Binding this site on a bacterial nuclear transport factor 2 family protein meant covering a hydrophobic pocket and exposed nonpolar loops while accommodating the lysines, amides and backbone groups around them. The binder was a nanobody. Every structure and verdict here came from computational prediction, and none was checked by experiment.

Target sequence: MKSNKELVTAFAKTWNNLDSSFIRDLLDPDFHYASQWVLDEIKNKEDYLSYLDKKLQAISNSGTRLIAELGEHENKYCLVLNQIQNGRANKVTFLIETKNGKLLRADTCMIPDPKEIKMLNIIPK

Starting nanobody: QVQLQESGGGLVQAGGSLRLSCAAAGRTDSIYGMGWFRQAPGKEREFVGTMNLRSGSTYYADSVKGRFIISRDNAKNTVYLQMNSLKPEDTAVYYCAAFEEPDDTFLPLFYWGQGTQVTVSS

A model of the two together, with the target as the first chain:
């Protein structure tokens, strides 16, 4: 059974390699994804993987650079995602919930602000 | 690419009302949502309410439900926060936020205004 840190690390590898295979078998069947406060949600693994694969392909085709780095917030592992496009950098917090060796939920967040995240200086590849 | 300009903050007595405005400028055609956050002294910034600009749906923090109303103008470049029945605990810097998620952008792009002070006296 994978630890919480191992699960979050697999998600970071997904973003850093633009490859969902790192998490495909780690997602709970009822995996839930939301972008914070925008009201639209994805409520199962297969719909999330379809969404994610399209996003990863778009990033790959765009020349956008993306870096996922491990952090901690409220004693839980999370990611900070840094997207660099056309000279503009944007950071968002990516909160992750885990249980029983599976990924249960992820949220792309404005709050907590990435500046408030305890960064671990780990960028898994 | 998106600039947010807030206005309408000030000093008001408890029980009073105030209306905040947030004008969005720049490349606004991909703005998916706009909302309001606040930060009281010594506290983390907190969610107040948001509007999905595609559907018009709104969502509010429990602490402000029934008292605060988000609206927008017909041009959809300006959102408002109508704050009624104000309490001293509503005292904070209020921030407008905008959310952009174009099809060819991986991450939601978040934009913040500079903030406007609201002070509710007892």
């Amino acid at each position: 059974m994978k630890s919480n840190k191992e699960l979050v690390t697999a998600f970071a590898k997904t973003w850093n390699n633009l490859d969902s295979s790192f998490i495909r078998d780690l997602l709970d069947p009822d995996f839930h994804y939301a972008s914070q406060w925008v009201l639209d949600e994805i409520k199962n693994k297969e719909d999330y993987l379809s969404y994610l694969d399209k996003k990863l392909q778009a990033i790959s085709n765009s020349g956008t650079r993306l870096i996922a780095e491990l952090g901690e917030h409220e004693n839980k592992y999370c990611l900070v995602l840094n997207q660099i496009q056309n000279g503009r950098a944007n950071k968002v917090t990516f909160l992750i919930e885990t249980k029983n060796g599976k990924l249960l939920r992820a949220d792309t967040c404005m709050i907590p602000d990435p500046k408030e995240i305890k960064m671990l200086n780990i960028i898994p590849k | 690419q998106v600039q947010l300009q807030e206005s309408g903050g000030g000093l008001v007595q408890a029980g009073g009302s105030l209306r905040l405005s947030c004008a969005a400028a720049g490349r606004t055609d991909s703005i998916y949502g706009m909302g309001w956050f606040r930060q009281a002294p010594g506290k983390e910034r907190e969610f107040v309410g948001t509007m999905n600009l595609r559907s018009g749906s709104t969502y509010y923090a429990d602490s402000v439900k029934g008292r605060f109303i988000i609206s927008r103008d017909n041009a959809k470049n300006t959102v408002y926060l109508q704050m009624n029945s104000l309490k001293p605990e509503d005292t904070a810097v209020y921030y407008c936020a905008a959310f952009e998620e174009p099809d060819d952008t991986f991450l939601p792009l978040f934009y913040w205004g500079q903030g406007t002070q609201v002070t509710v006296s007892s």

Numbering is sequential along each chain, not an antibody scheme. In the starting model, the binder's CDR3 reached the pocket formed by target Trp15, Ile59, Leu66 and Leu81. CDR2 lay along target Trp37, Val38 and Leu39, and framework residues covered target Met110 and Ile111. Each step mutated the parent sequence, meaning the best nanobody up to that point.

The first step combined Phe106Ile and Tyr111Phe. Phe106 had occupied the pocket, while Tyr111 only grazed target Met110. The variant scored about level with the parent sequence and was not kept. In a shifted pose, Ile106 still met target Trp15, Leu66 and Leu81 and added a backbone hydrogen bond to Gln83, suggesting that the pocket did not require an aromatic ring.

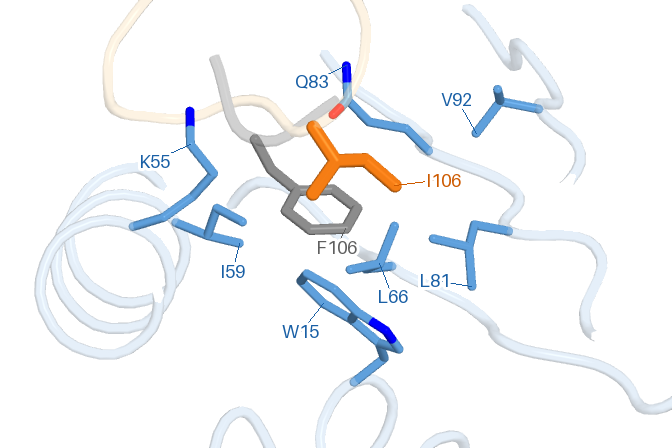
Phe106Ile near target Trp15, Leu66, Leu81 and Gln83, with the old side chain gray, the new one orange and target residues blue. Only one of the repeated predictions is pictured each time, with dashes for its possible hydrogen bonds; some don't hold up in repeat predictions, and the text doesn't count them.

Pro102Ser changed a CDR3 residue with no stable target contact. Predicted binding was essentially unchanged, so proline stayed. The pose moved and Ser102 made a backbone hydrogen bond to target Lys55, but the framework lost some contacts as it gained others, perhaps an even trade.

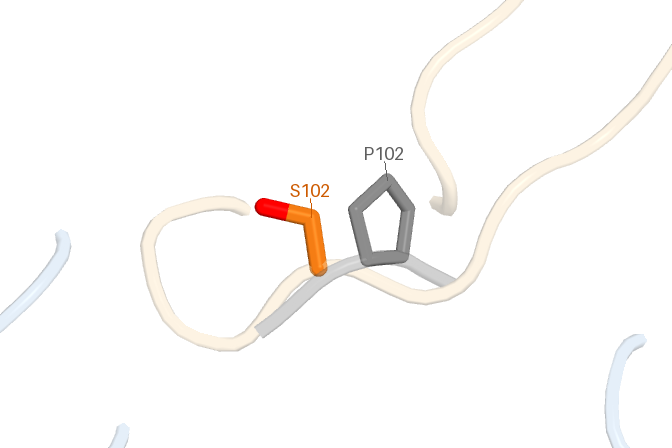
Pro102Ser, with no target residue near enough to be drawn.

Tyr59Trp, Thr105Val and Leu109Phe came together. Tyr59 had rested on target Leu39, whereas Thr105 only brushed target Gln83 and Gln85, and Leu109 target Arg88 and Asn90. By the model, this variant was less likely to bind. It had no reliable pose, so contacts could not identify the cause.

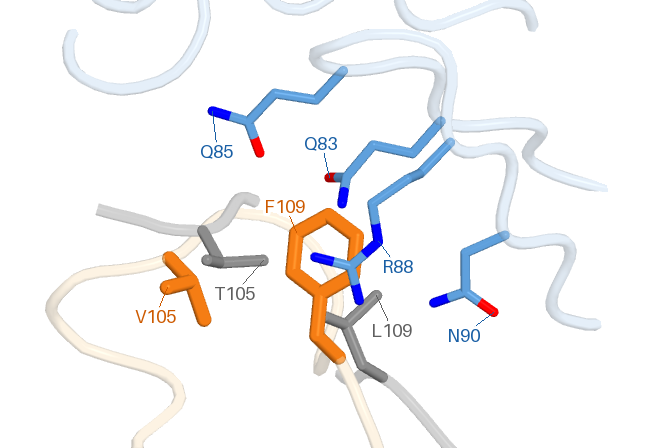
Thr105Val and Leu109Phe beside target Gln83, Gln85, Arg88 and Asn90.

Thr105Ser was next paired with Pro108Leu. The threonine was peripheral, but Pro108 had packed against target Thr108 and hydrogen-bonded through its backbone to Asn90. The pair was expected to hurt and was dropped. The model could not place the binder with confidence, possibly because proline's rigid ring had helped shape CDR3.

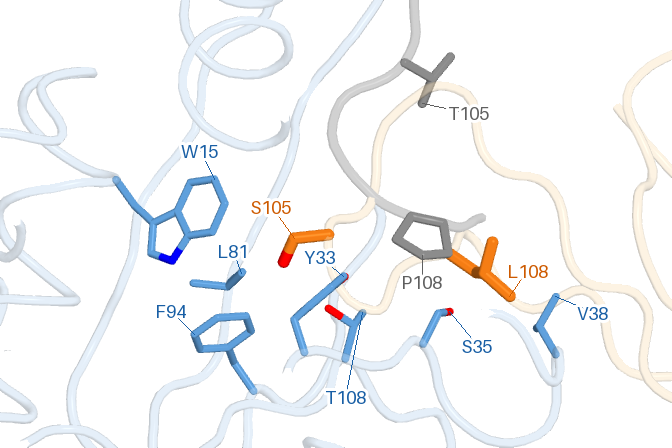
Thr105Ser and Pro108Leu laid onto the parent's pose, near target Tyr33, Ser35, Phe94 and Thr108.

Asn52His and Ala97Tyr replaced an asparagine hydrogen-bonded to the backbone of target Val38 and an alanine lying against target Met110. They scored below the parent sequence. No dependable pose emerged, and either ring may have been too bulky for its position.

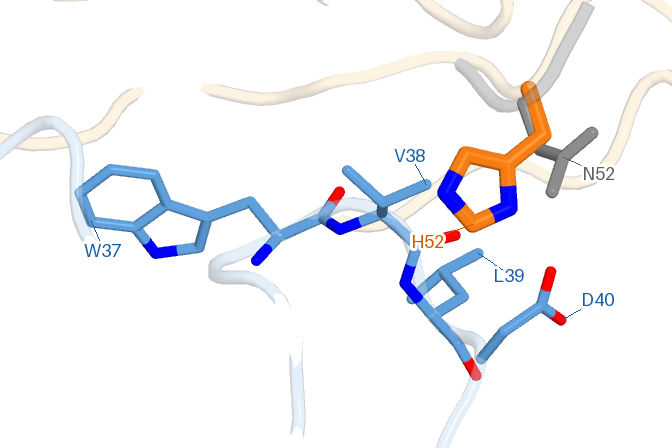
Asn52His laid onto the parent's pose, beside target Trp37, Val38, Leu39 and Asp40.

Phe106His and Phe110Met altered the pocket residue and a ring that had covered target Val92, Cys109 and Met110. These mutations were expected to reduce affinity and were discarded. The binding geometry became uncertain. Burying a polar histidine among hydrophobic groups was one plausible cost, though it could not be separated from the loss of Phe110.

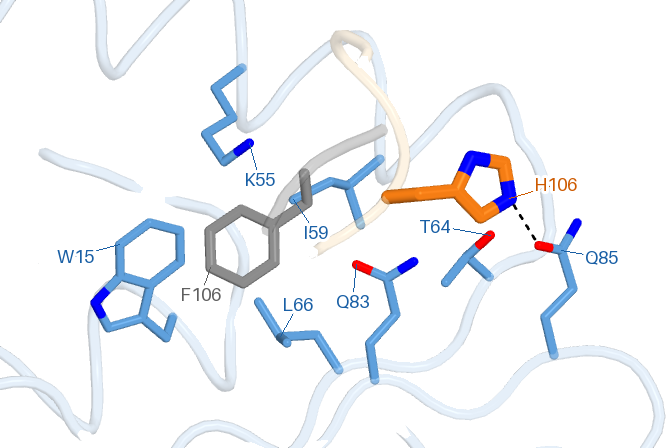
Phe106His among target Trp15, Ile59, Leu66 and Gln83.

Phe106Val and Leu107Lys changed neighbours that had both touched target Leu66, Leu81 and Gln83, with Leu107 also making a backbone hydrogen bond to Gln83. The variant scored above the parent sequence and replaced it. As the pose shifted, Val106 took over that bond and packed against target Trp15, Leu66, Leu81, Gln83 and Val92, while Lys107 lay against Asn90. Binder Asp103 and Asp104 gained contacts with Lys55 and Ala58 on the target helix. A smaller pocket residue with a polar neighbour may have let the loop seat better.

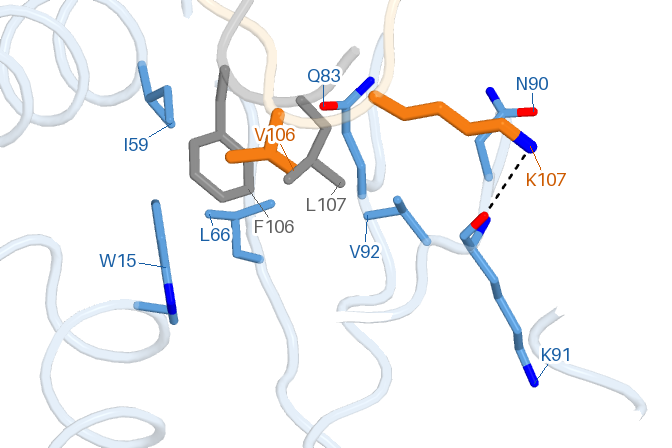
Phe106Val and Leu107Lys with target Trp15, Leu66, Gln83, Asn90 and Val92.

Phe99Val, Lys107Phe and Phe110Trp followed. Both original phenylalanines now leaned on target Trp37, and the lysine on target Asn90. The model judged this variant far less likely to bind and found no convincing placement for it. Disturbing both partners of Trp37 could have been responsible, as could putting a large hydrophobic group at position 107.

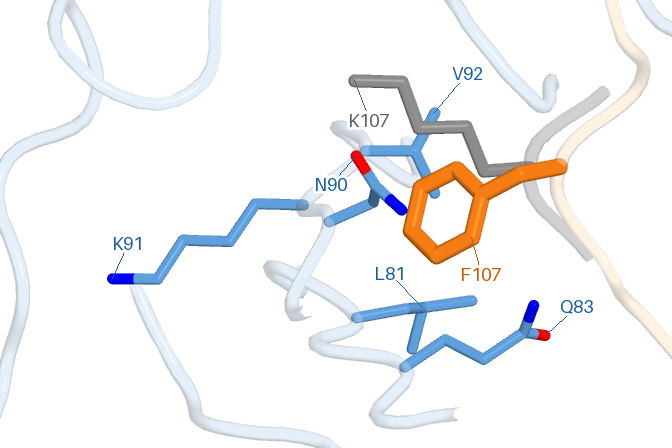
Lys107Phe near target Gln83, Asn90, Lys91 and Val92.

Another step made Asn52Ser, Asp103Val and Thr105Ile. Asn52 had hydrogen-bonded to target Asp40 and the Val38 backbone, and the other two had bonded through their backbones to target Lys55. The result was roughly a tie, and the parent sequence stood. Both bonds to Lys55 survived, as backbone bonds can when side chains change. Val103 added packing on target Ala58, perhaps offsetting Ser52's near loss of contact.

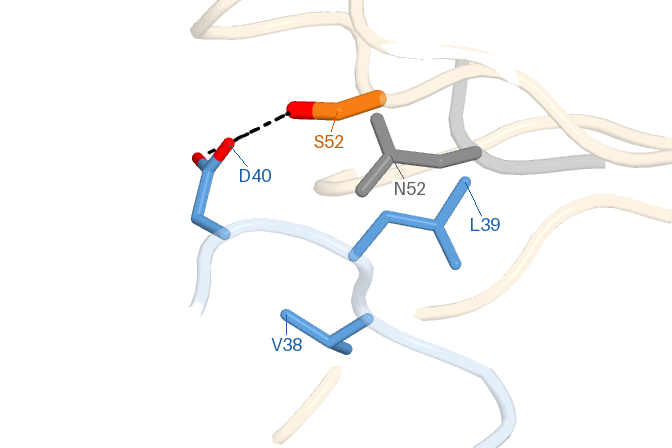
Asn52Ser beside target Val38, Leu39 and Asp40.

Thr58Tyr and Asp104Val replaced a threonine that skimmed target Leu39 and an aspartate set against target Ala58 and Ser62. The variant fell far below the parent sequence. Without a trustworthy pose the cause stayed open, although branched valine may have suited the loop's turn poorly.

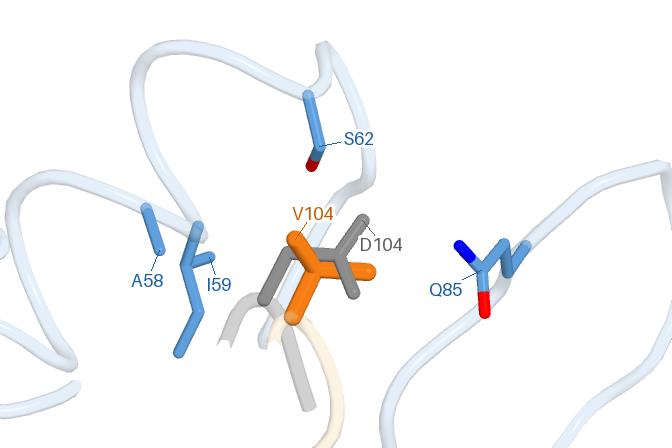
Asp104Val near target Ala58, Ile59, Ser62 and Gln85.

Asn52Tyr and Thr105Ser changed residues hydrogen-bonded to the target, the first at Val38 and Asp40 and the second at Lys55. Together they were expected to hurt, and neither was kept. The complex could not be modelled confidently. Tyrosine probably could not reproduce asparagine's short-range bonds, but the serine might also have contributed.

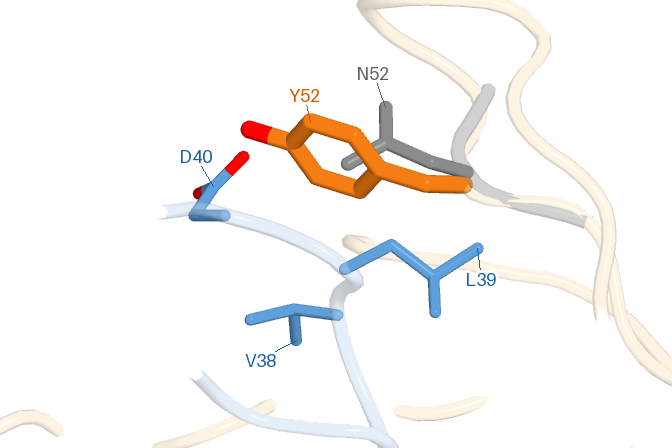
Asn52Tyr laid onto the parent's pose, next to target Val38, Leu39 and Asp40.

Ser57Arg lengthened a CDR2 residue that had touched target Leu39. It made no appreciable difference to the prediction and was not retained. Arg57 came only into glancing contact with target Leu39 and Glu41, forming no salt bridge.

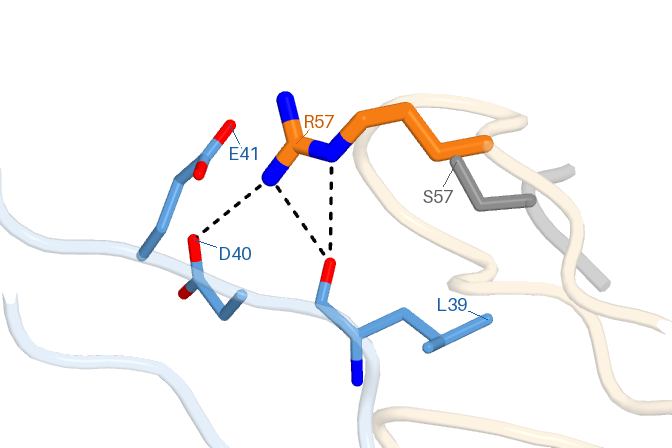
Ser57Arg near target Leu39, Asp40 and Glu41.

Tyr32Lys and Asp103Leu changed a CDR1 residue resting on target Val38 and a CDR3 residue whose backbone bonded to target Lys55. The pair was expected to enhance affinity and was carried forward. Lys32 still met Val38, while Leu103 kept the bond and added packing on target Tyr51 and Lys55. Binder Glu101 exchanged its links to target Tyr51 and Lys55, including a salt bridge, for a hydrogen bond to Ser35. Leucine plausibly suited the hydrocarbon part of Lys55, though neither mutation was tested alone.

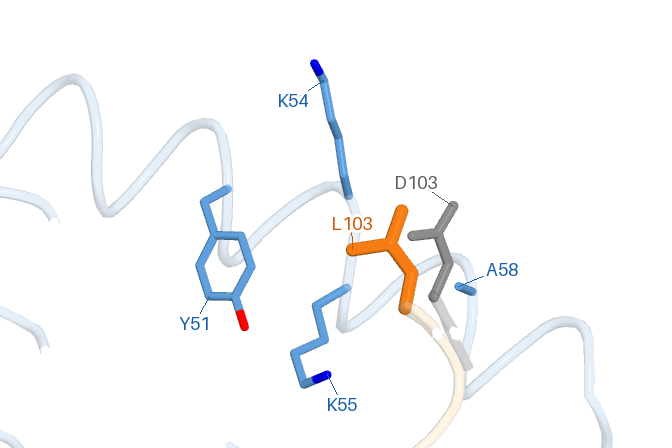
Asp103Leu with target Tyr51, Lys54, Lys55 and Ala58.

Gly33Val added a side chain where CDR1 had hardly reached target Val38. This variant scored far above the parent sequence and succeeded it. Val33 packed against Val38, likely filling a gap and burying nonpolar surface. The gain came despite lost hydrogen bonds from binder Glu101 to target Ser35 and from binder Pro102 to target Lys55.

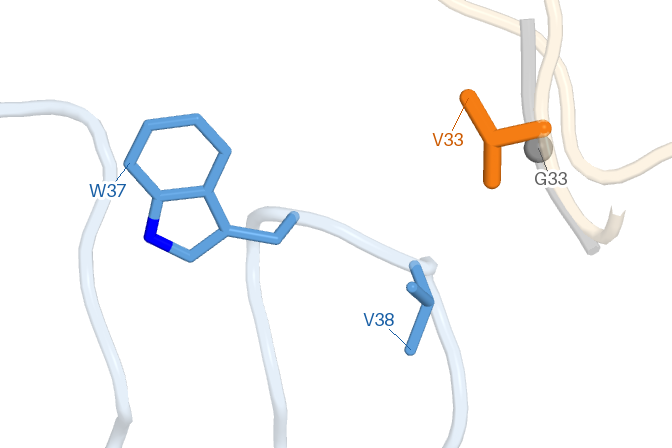
Gly33Val beside target Trp37 and Val38.

Asn52Gln and Leu103Val came next. Asn52 had bonded to target Val38 and Asp40, and Leu103 had spread across target Lys54, Lys55 and Ala58. Binding became far less likely by the model, so both were rejected. Gln52 kept the Asp40 bond but engaged the backbone of Leu39 instead of Val38. Val103 kept its backbone bond but packed only on Ala58. Reduced coverage of the helix, the longer amide, or both could have caused the loss.

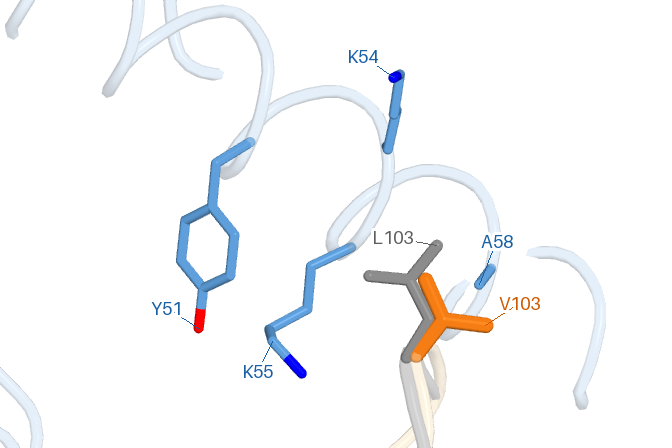
Leu103Val with target Tyr51, Lys54, Lys55 and Ala58.

Tyr59Leu, Phe99Ile and Lys107Asn were made together. Tyr59 had contacted target Gln36 and Leu39, Phe99 target Trp37 and Met110, and Lys107 by now target Trp37. The set was expected to help and became the parent sequence. Leu59 held on to Leu39, Ile99 only grazed Trp37 and Val38, and Asn107 packed on target Asn90 and hydrogen-bonded to the Lys91 backbone. The bonds from binder Glu101 and Pro102 also returned. Polar gains may have outweighed lost aromatic packing, but no single mutation could be credited.

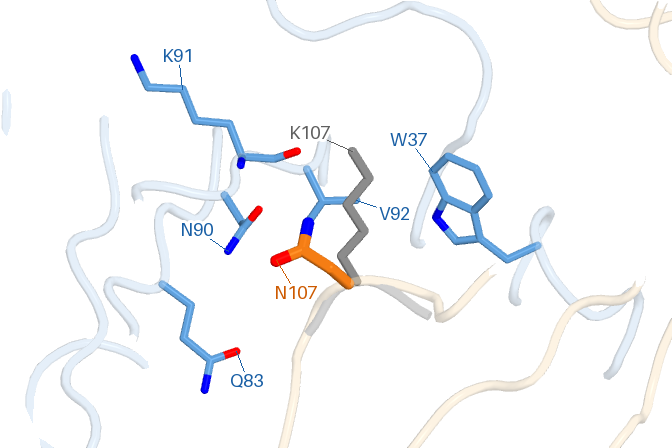
Lys107Asn near target Trp37, Asn90, Lys91 and Val92.

Ser55Leu and Pro102Asn replaced a serine at the fringe of target Leu39 and a proline whose backbone bonded to target Lys55. The variant scored below the parent sequence and was set aside. Leu55 met target Asp40 and Asn102 kept the bond, but binder Glu101 lost target Ser35 and Val38, and binder Val106 lost target Trp15. A nonpolar group against a carboxylate, or a slightly displaced CDR3, might explain the decline.

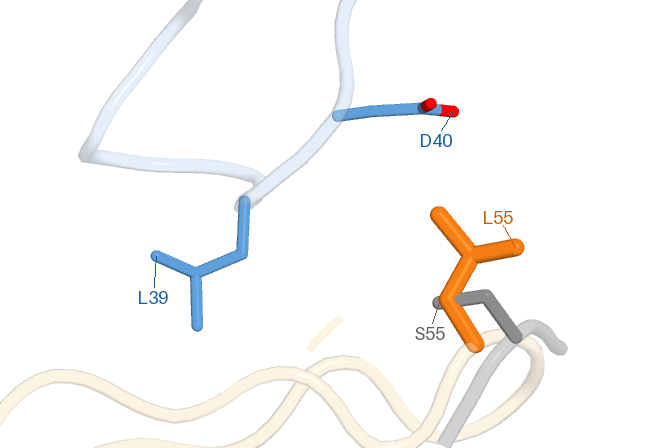
Ser55Leu beside target Leu39 and Asp40.

The best design carried Tyr32Lys, Gly33Val, Tyr59Leu, Phe99Ile, Asp103Leu, Phe106Val and Leu107Asn. It scored far above the start, and its interface was predicted with confidence.

Final nanobody: QVQLQESGGGLVQAGGSLRLSCAAAGRTDSIKVMGWFRQAPGKEREFVGTMNLRSGSTLYADSVKGRFIISRDNAKNTVYLQMNSLKPEDTAVYYCAAIEEPLDTVNPLFYWGQGTQVTVSS

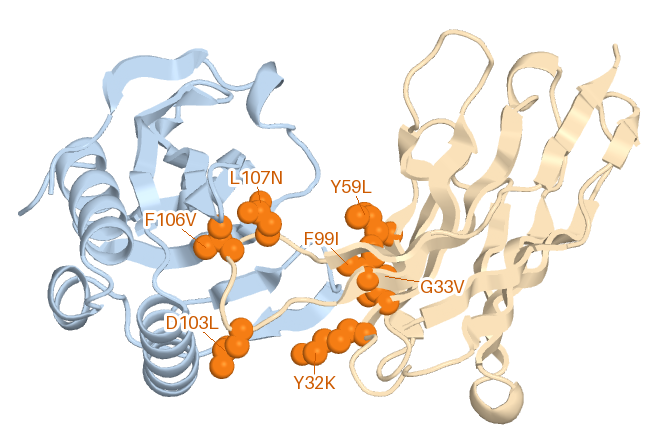
The whole final complex, with the target pale blue, the binder pale orange and side chains that differ from the start as orange spheres.

The predictions favored compact hydrophobic side chains at several points on this target. The clearest case was valine at binder position 33 against target Val38, the only gain traced to a single mutation. Combined mutations supported valine at 106 in the pocket, leucine at 103 along the target's Lys54 to Ala58 helix, and leucine at 59 on target Leu39. Binder Phe37 and Phe47 covered target Met110, while binder Pro108 and Phe110 covered target Trp37.

Around that packing, the models favored short amides that could reach the target's backbone: binder Asn52 at Val38 and Leu39, and binder Asn107 at Lys91. The CDR3 backbone supplied further hydrogen bonds to target Lys55 and Gln83. Changes to avoid, each seen only alongside other mutations, included larger residues at binder position 52, histidine at 106, valine at 104, shortening Leu103, and replacing Pro108 or Phe110. Every step that introduced a new or larger aromatic ring scored below its parent sequence.